Q: The target is a condensin complex subunit 1 C-terminal domain-containing protein, possibly just one domain: MKKIIKIRIMKIVDEILRSKIKPKEKQLKLIEAVVQKKISAKDFITFFETASDTDKGTCADAMKHISEKKPELLIPYIDTLTKYINHQLPRVKWGIPEAVGNMAKEYPEKVTKAIPYLLKNTTDDKINTTVIKWCAAYALSEIAKNNPETRKQLLPIFEKITNTEKNNGVKNVYLKALTVINK

The starting design is a 65-residue minibinder: QDLFEEIEQELFDIWERRLERLMDDLFRNESDEEDLDDSEKEFRKYMRKYEEMVDEEWDEFFEDR

Structure prediction before any mutation:
């Protein structure tokens, strides 16, 4: 019984991702299925881990939206998600860090293990381009704003980054965090 | 690995690079950060626009076929 139901659920994810519809519509159907628990978060994360590069990207895009709506669905898998923060695919380096930042608002202690992975995305401009750096900045900023124990480590790093970062979109994330925390 | 998935991957590869270049250029060396909340809102606005542009290019490619 449970094995047959699990096979059916995995088929639902695959059917959405294999459908020949607009990428945004595909993403929205996936988000809705997970949020409404038609697909368990466990099965969604399991699928992501074994998915092709294209499907990993679609899943990661969905994760930033799922975590915004119902962070409680993804937080149990924070250890798994953390492993992919430094993944080669831009959509994974965008979506998973942004999901971590969204989860930091309600689960600031559980996401701290992501910090060293997020910090790797703030360096090496040849690999980590502007949006990748912005998504890491967002996650780190949310952690620091919601977890005082992390500030001794993170605030000096934020100050250093704001002195060297040439992209004002990225810099302003850290500046906003510094302003909020120092008030 | 069908043709549809390959085309979808190519579209995302192109638009990922385009978005990264756009955001790098658009926000580089701006002097004035008068409202930090507006800065985040503007950055997110263009990230959402990327998703719309991918859909539009996808429609153009497949609607004629």
């Amino acid at each position: 019984m449970k094995k047959i139901i699990k096979i059916r659920i995995m088929k639902i994810v695959d059917e959405i991702l294999r459908s020949k519809i607009k990428p945004k519509e595909k993403q929205l159907k996936l988000i809705e299925a997970v949020v409404q628990k038609k697909i368990s978060a466990k099965d969604f994360i399991t699928f992501f881990e074994t998915a092709s590069d294209t499907d990993k990207g679609t899943c990661a895009d969905a994760m930033k939206h799922i975590s915004e709506k119902k962070p409680e669905l993804l937080i149990p898998y924070i250890d798994t998600l953390t492993k992919y923060i430094n993944h080669q695919l831009p959509r994974v380096k965008w979506g998973i860090p942004e999901a971590v930042g969204n989860m930091a608002k309600e689960y600031p202690e559980k996401v701290t293990k992501a910090i060293p992975y997020l910090l790797k995305n703030t360096t090496d401009d040849k690999i980590n381009t502007t949006v990748i750096k912005w998504c890491a900045a967002y996650a780190l900023s949310e952690i620091a704003k919601n977890n005082p124990e992390t500030r001794k480590q993170l605030l000096p790093i934020f100050e250093k980054i704001t002195n060297t970062e040439k992209n004002n979109g990225v810099k302003n994330v850290y500046l906003k965090a510094l302003t909020v925390i120092n008030k | 690995q069908d043709l549809f998935e390959e085309i979808e991957q190519e579209l995302f590869d192109i638009w990922e690079r385009r978005l990264e270049r756009l955001m790098d250029d658009l926000f580089r060396n701006e002097s004035d950060e008068e409202d930090l909340d507006d800065s985040e809102k503007e950055f997110r606005k263009y990230m959402r626009k990327y998703e719309e542009m991918v859909d539009e290019e996808w429609d153009e490619f497949f609607e004629d076929r």

Where does it sit?

A: Its two helices span a mostly helical surface, with target K22 and P23 at one end, target W94, V131 and W134 in the middle, and target N168 and K176 near the binder's connecting loop. Every structure and binding effect here is computed, not measured. Each variant starts from the best design so far, called the parent, and residues belong to the binder unless marked as the target's.

Q: What is the expected effect of E30L with D32F?

A: They are expected to enhance binding, and both carry forward. In the loop, L30 keeps the backbone hydrogen bond to target N168 but loses the packing, while F32 grazes target N172, where aspartate has no lasting partner. D24 gains hydrogen bonds to target N167, which may help, but neither change can be credited alone.

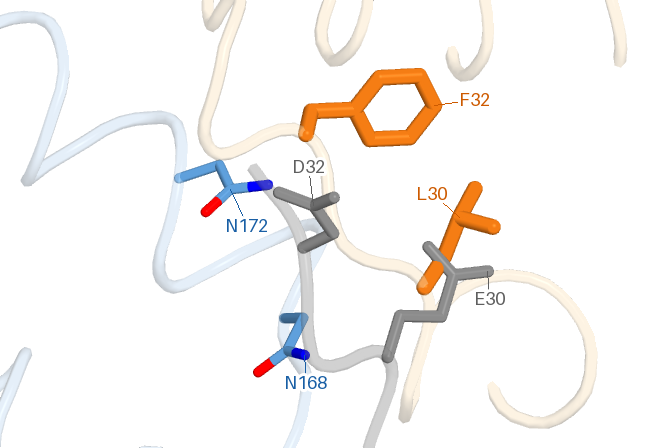
E30L and D32F beside target N168 and N172, with old side chains gray, new ones orange and target residues blue. In every panel, a dashed line is a polar contact in that particular model; the description keeps to bonds found in a majority of the models.

Q: True or false: F12K, E20R and D59E make a weaker binder.

A: True, it is predicted to be far weaker. K12 loses the ring's contacts with target P23, T54 and R91. R20 loses glutamate's hydrogen bonds to target W94, T129 and the backbone of T130 through I132, probably because arginine cannot replace an acceptor. E59 keeps the salt bridge to target K22, but the binder shifts.

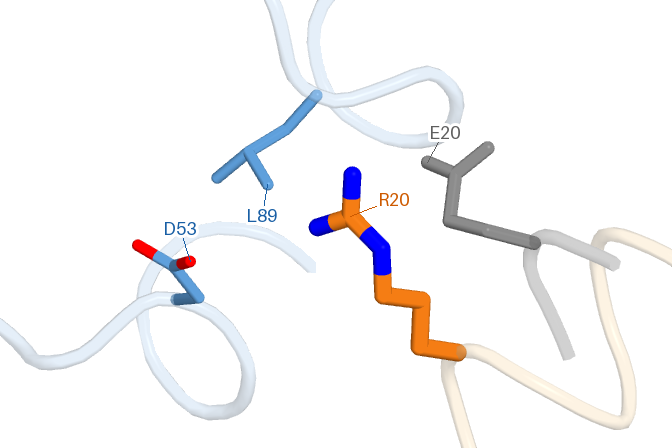
E20R near target D53 and L89, with the old binder laid onto the new pose.

Q: Do F4A, F27K and D37N help, hurt or do neither?

A: They hurt predicted binding badly. A4 only brushes target K20, K27 loses the backbone hydrogen bonds to target N168 and G169, and N37 trades a salt bridge with target K176 for a hydrogen bond. Both ends of the interface appear to loosen.

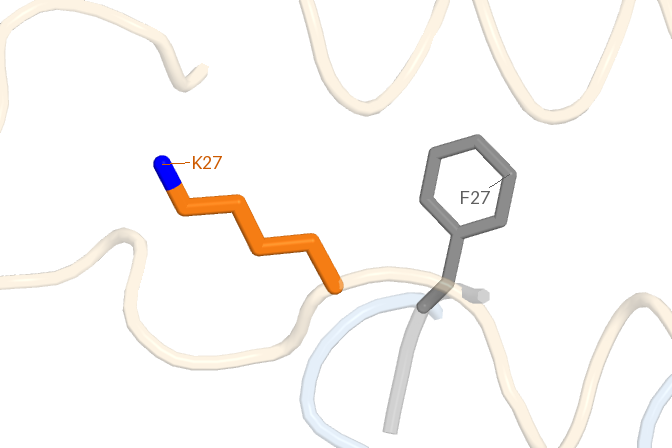
F27K, with the old binder laid onto the new pose and no target residue close enough to draw.

Q: If L36Q, D55V and W58V were the only differences from the parent, would binding stay the same?

A: No, it is predicted to fall sharply. Polar Q36 gives up most of leucine's packing against target N172, L175 and K176. At the second helix's other end, V55 loses a hydrogen bond to the backbone of target K24, and V58 seems too small to cover target I21 through P23. The binder changes position.

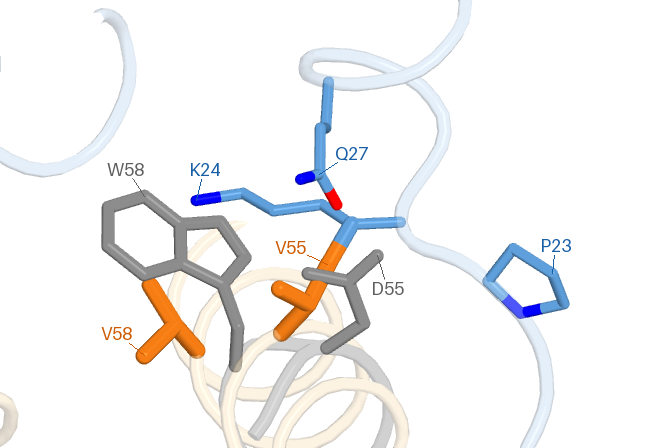
D55V and W58V near target P23, K24 and Q27, with the old binder laid onto the new pose.

Q: True or false: the R44M, E51V variant binds less tightly than the parent.

A: True, far less tightly by prediction. The changes remove the second helix's salt bridges to target E98 and K24, respectively. That may explain the drop, but the variant cannot be placed reliably, so its contacts are unknown.

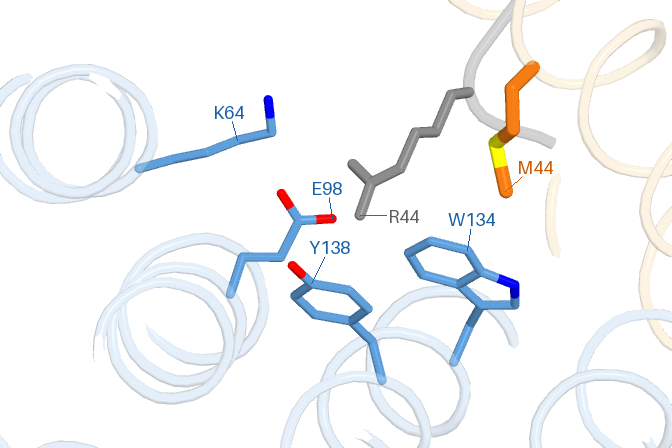
R44M laid onto the parent's pose, near target K64, E98, W134 and Y138.

Q: What should F4A, E20R and D24E do to binding?

A: They are expected to diminish it greatly. A4 leaves target K20, and R20 merely rests against target T129, without glutamate's hydrogen bonds. E24 keeps its charge but loses the bonds to target T130 and N167, suggesting that length matters here.

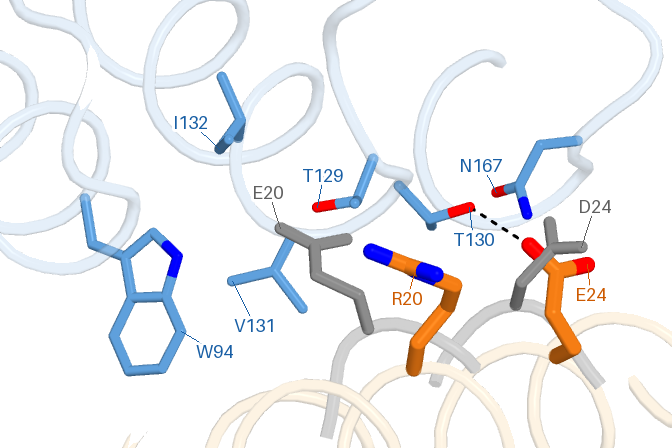
E20R and D24E among target W94, T129 through I132, and N167.

Q: True or false: F12W with F43L weakens the binder.

A: False, modelled binding barely shifts, and the parent stays. W12 still lies against target P23 and R91, and L43 against target V131 and W134. Both positions apparently accept another hydrophobic shape.

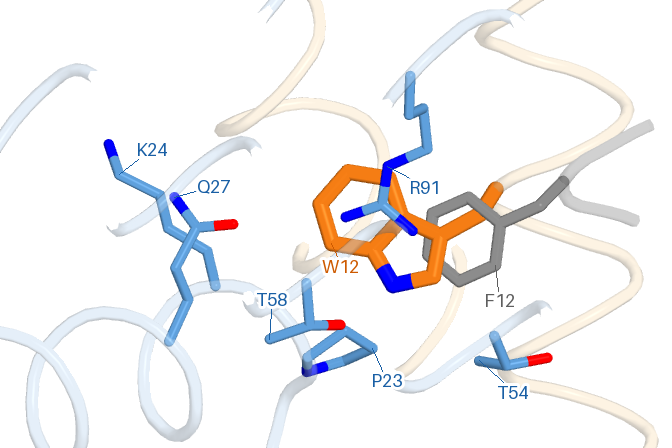
F12W with nearby target residues, including P23, T54 and R91.

Q: How do D24M and F43R rate: helpful, harmful or neutral?

A: Very harmful, in the prediction. M24 touches target T130 but loses aspartate's hydrogen bonds. R43 gains a salt bridge to target E98, yet puts a charge beside target V131 and W134, a hydrophobic patch. Either change could be responsible.

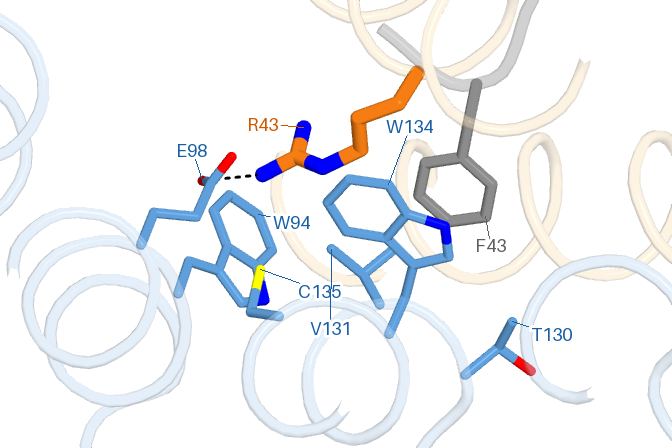
F43R with nearby target residues, including E98, V131 and W134.

Q: With only E5R, F27A and E40D changed, would binding remain the same?

A: No, it is expected to decrease. R5 pairs with target D55 but now faces like charges at target R18 and K26. A27 loses the backbone bonds to target N168 and G169, and the shorter D40 hardly reaches target W134.

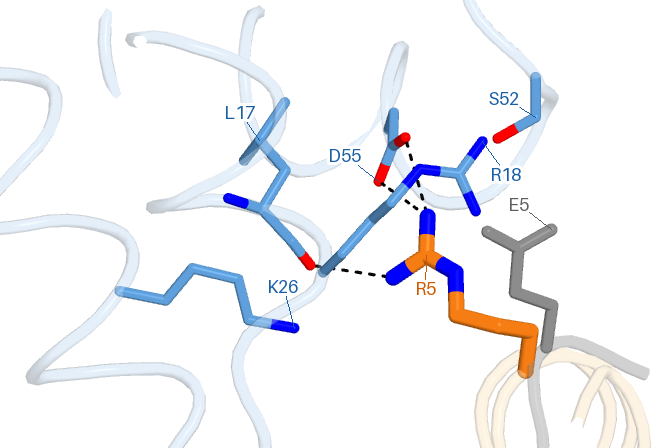
E5R near target L17, R18, K26, S52 and D55.

Q: True or false: the E8L, D37L variant holds the target less tightly than the parent does.

A: False, computed binding is roughly equal, and neither change is kept. L8 stays against target T54, while salt bridges to target K26 and K176 disappear. D38 picks up target K176, perhaps compensating.

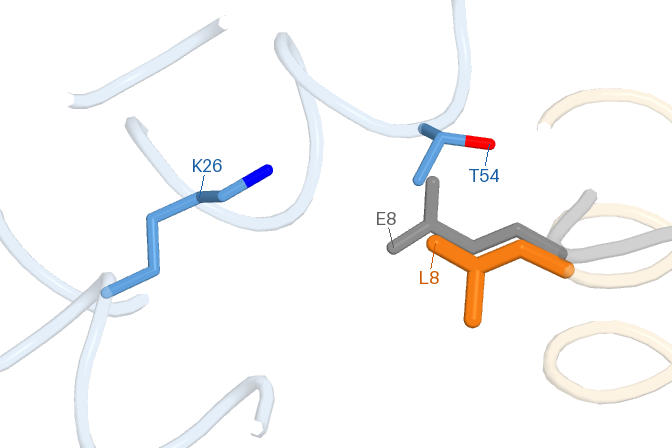
E8L beside target K26 and T54.

Q: What effect is expected from E16I, F27V and N29H?

A: They are expected to diminish binding. I16 loses glutamate's contacts with target P90, R91 and W94. V27 moves from target N168 and G169 to target V131 and N167, and H29 has no lasting partner. The whole binder shifts, obscuring each change's share.

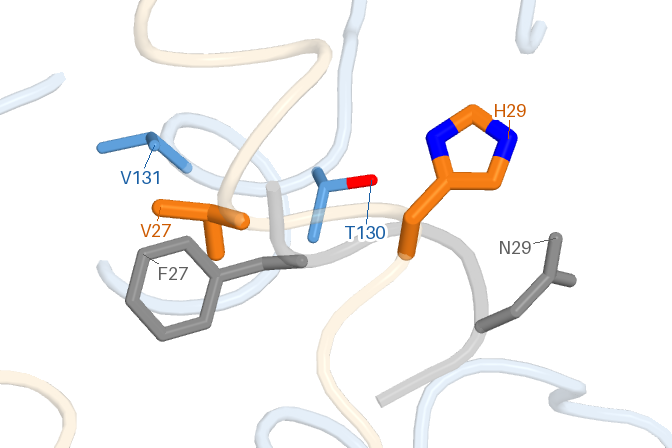
F27V and N29H near target T130 and V131, with the old binder laid onto the new pose.

Q: True or false: D24N with F43A makes a weaker binder.

A: False, predicted binding hardly moves, so the parent stands. N24, about aspartate's size, still hydrogen-bonds to target T130 and N167, suggesting that geometry matters more than charge. A43 loses target V131 but still meets target W134, which F27 now also touches.

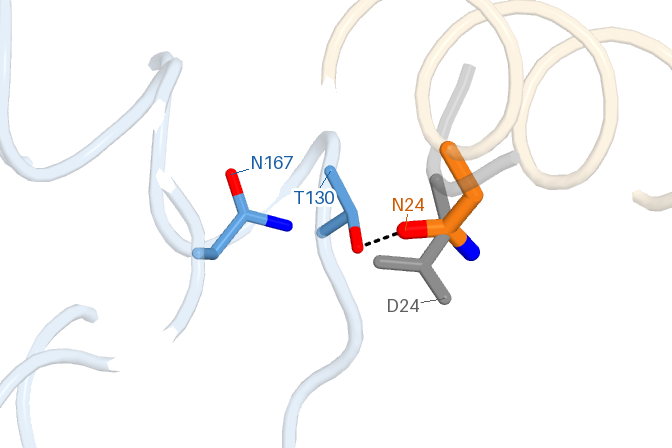
D24N beside target T130 and N167.

Q: Do L19K, D24M and N29A help, hurt or make no difference?

A: They are predicted to hurt severely, with no reliable placement to explain why. Lysine replaces a leucine that lies on target W94, and methionine cannot reproduce D24's hydrogen bonds, so both are plausible costs. The parent's N29 only skims target N168.

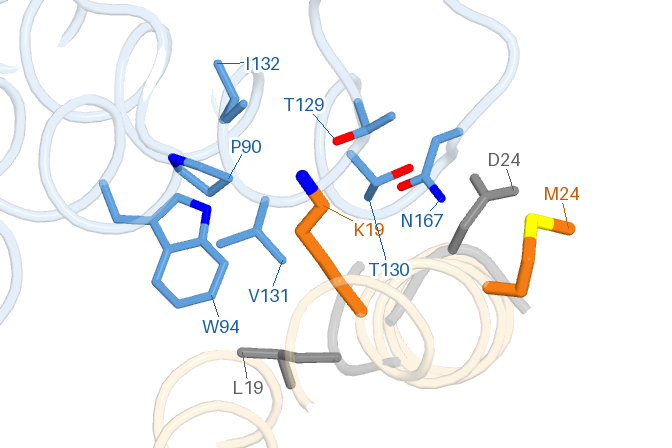
D24M and L19K laid onto the parent's pose, near target residues including W94, T130 and N167.

Q: If only F12D and E16V differed from the parent, would binding hold steady?

A: Yes, it is predicted to stay about the same, and the parent remains. V16 preserves packing against target P90, R91 and W94. D12 loses some of the ring's contacts but takes over the salt bridge to target R91, so the changes may offset each other.

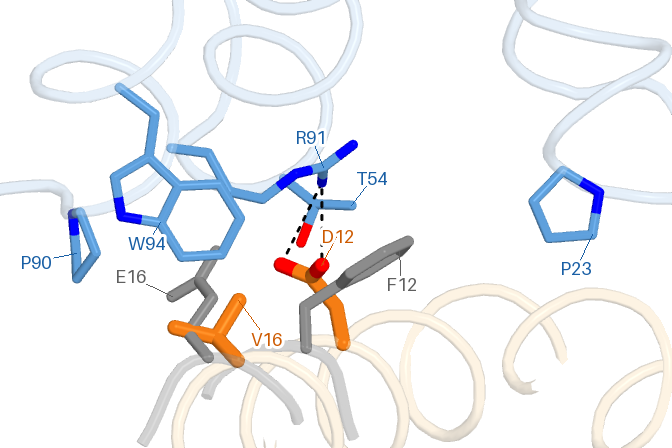
E16V and F12D near target P23, T54, P90, R91 and W94.

Q: True or false: the F27M, L30F, D59E variant binds less tightly than the parent.

A: False, it is predicted to bind more tightly and becomes the parent. Flexible M27 keeps the backbone bond to target G169 and adds packing against target T130 and W134. F30 settles against target N168 and G169, while E59 touches target K22 without the former salt bridge. The added packing is a likely cause, though no change is tested alone.

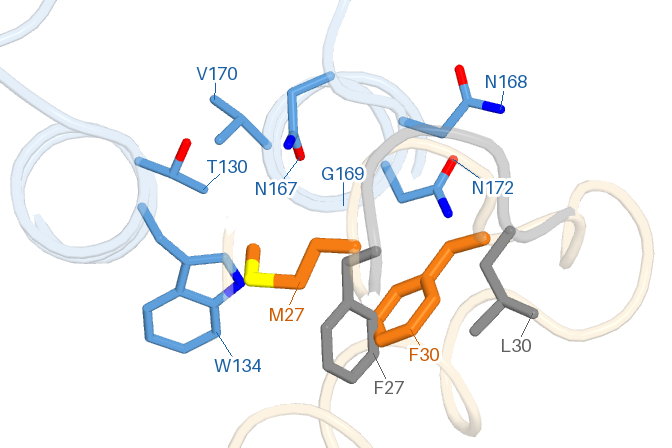
F27M and L30F among target residues including T130, W134, N168 and G169.

Q: What is the expected effect of Q9K with R28S?

A: Essentially none is expected, and neither is kept. K9 adds a salt bridge to an existing contact with target D53. S28 gains a hydrogen bond to target N167 but loses one to the backbone of target N168. These polar exchanges apparently bring little net benefit.

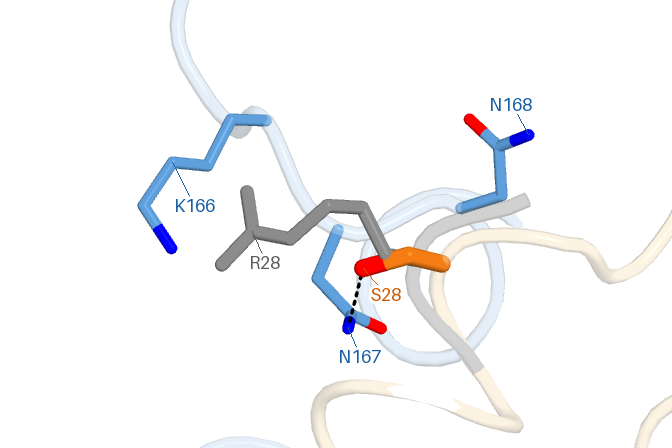
R28S beside target K166, N167 and N168.

Q: Which design comes out best overall?

A: The best predicted binder carries F27M, E30F, D32F and D59E relative to the start: QDLFEEIEQELFDIWERRLERLMDDLMRNFSFEEDLDDSEKEFRKYMRKYEEMVDEEWEEFFEDR

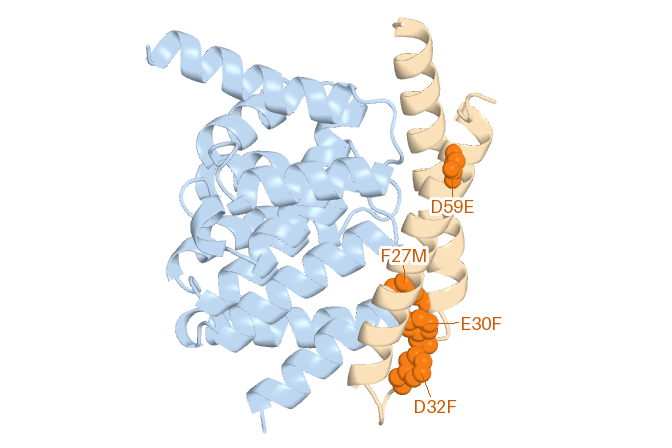
The final complex, with the target pale blue, the binder pale orange and side chains that differ from the start as orange spheres.

Q: What does this target want from a binder?

A: The predictions favor hydrogen-bond acceptors in the center: glutamate at binder position 20 for the target's T129 to I132 stretch, and a short aspartate or asparagine at 24. Around these they favor hydrophobic packing, with L19 on target W94, M27 and F30 around target G169, L36 on target L175, and W58 on target P23. They also favor keeping the charged R44 and E51, and the binder's hydrogen-bonding D55.

Binder positions 8, 12, 16, 37 and 43 tolerate some changes, sometimes with a neighbor taking over a contact. The predictions argue against arginine at 20, longer side chains at 24, lysine or small residues at 27, and shrinking W58 or making L19 or L36 polar. Because every variant combines changes, these preferences for individual positions remain inferences.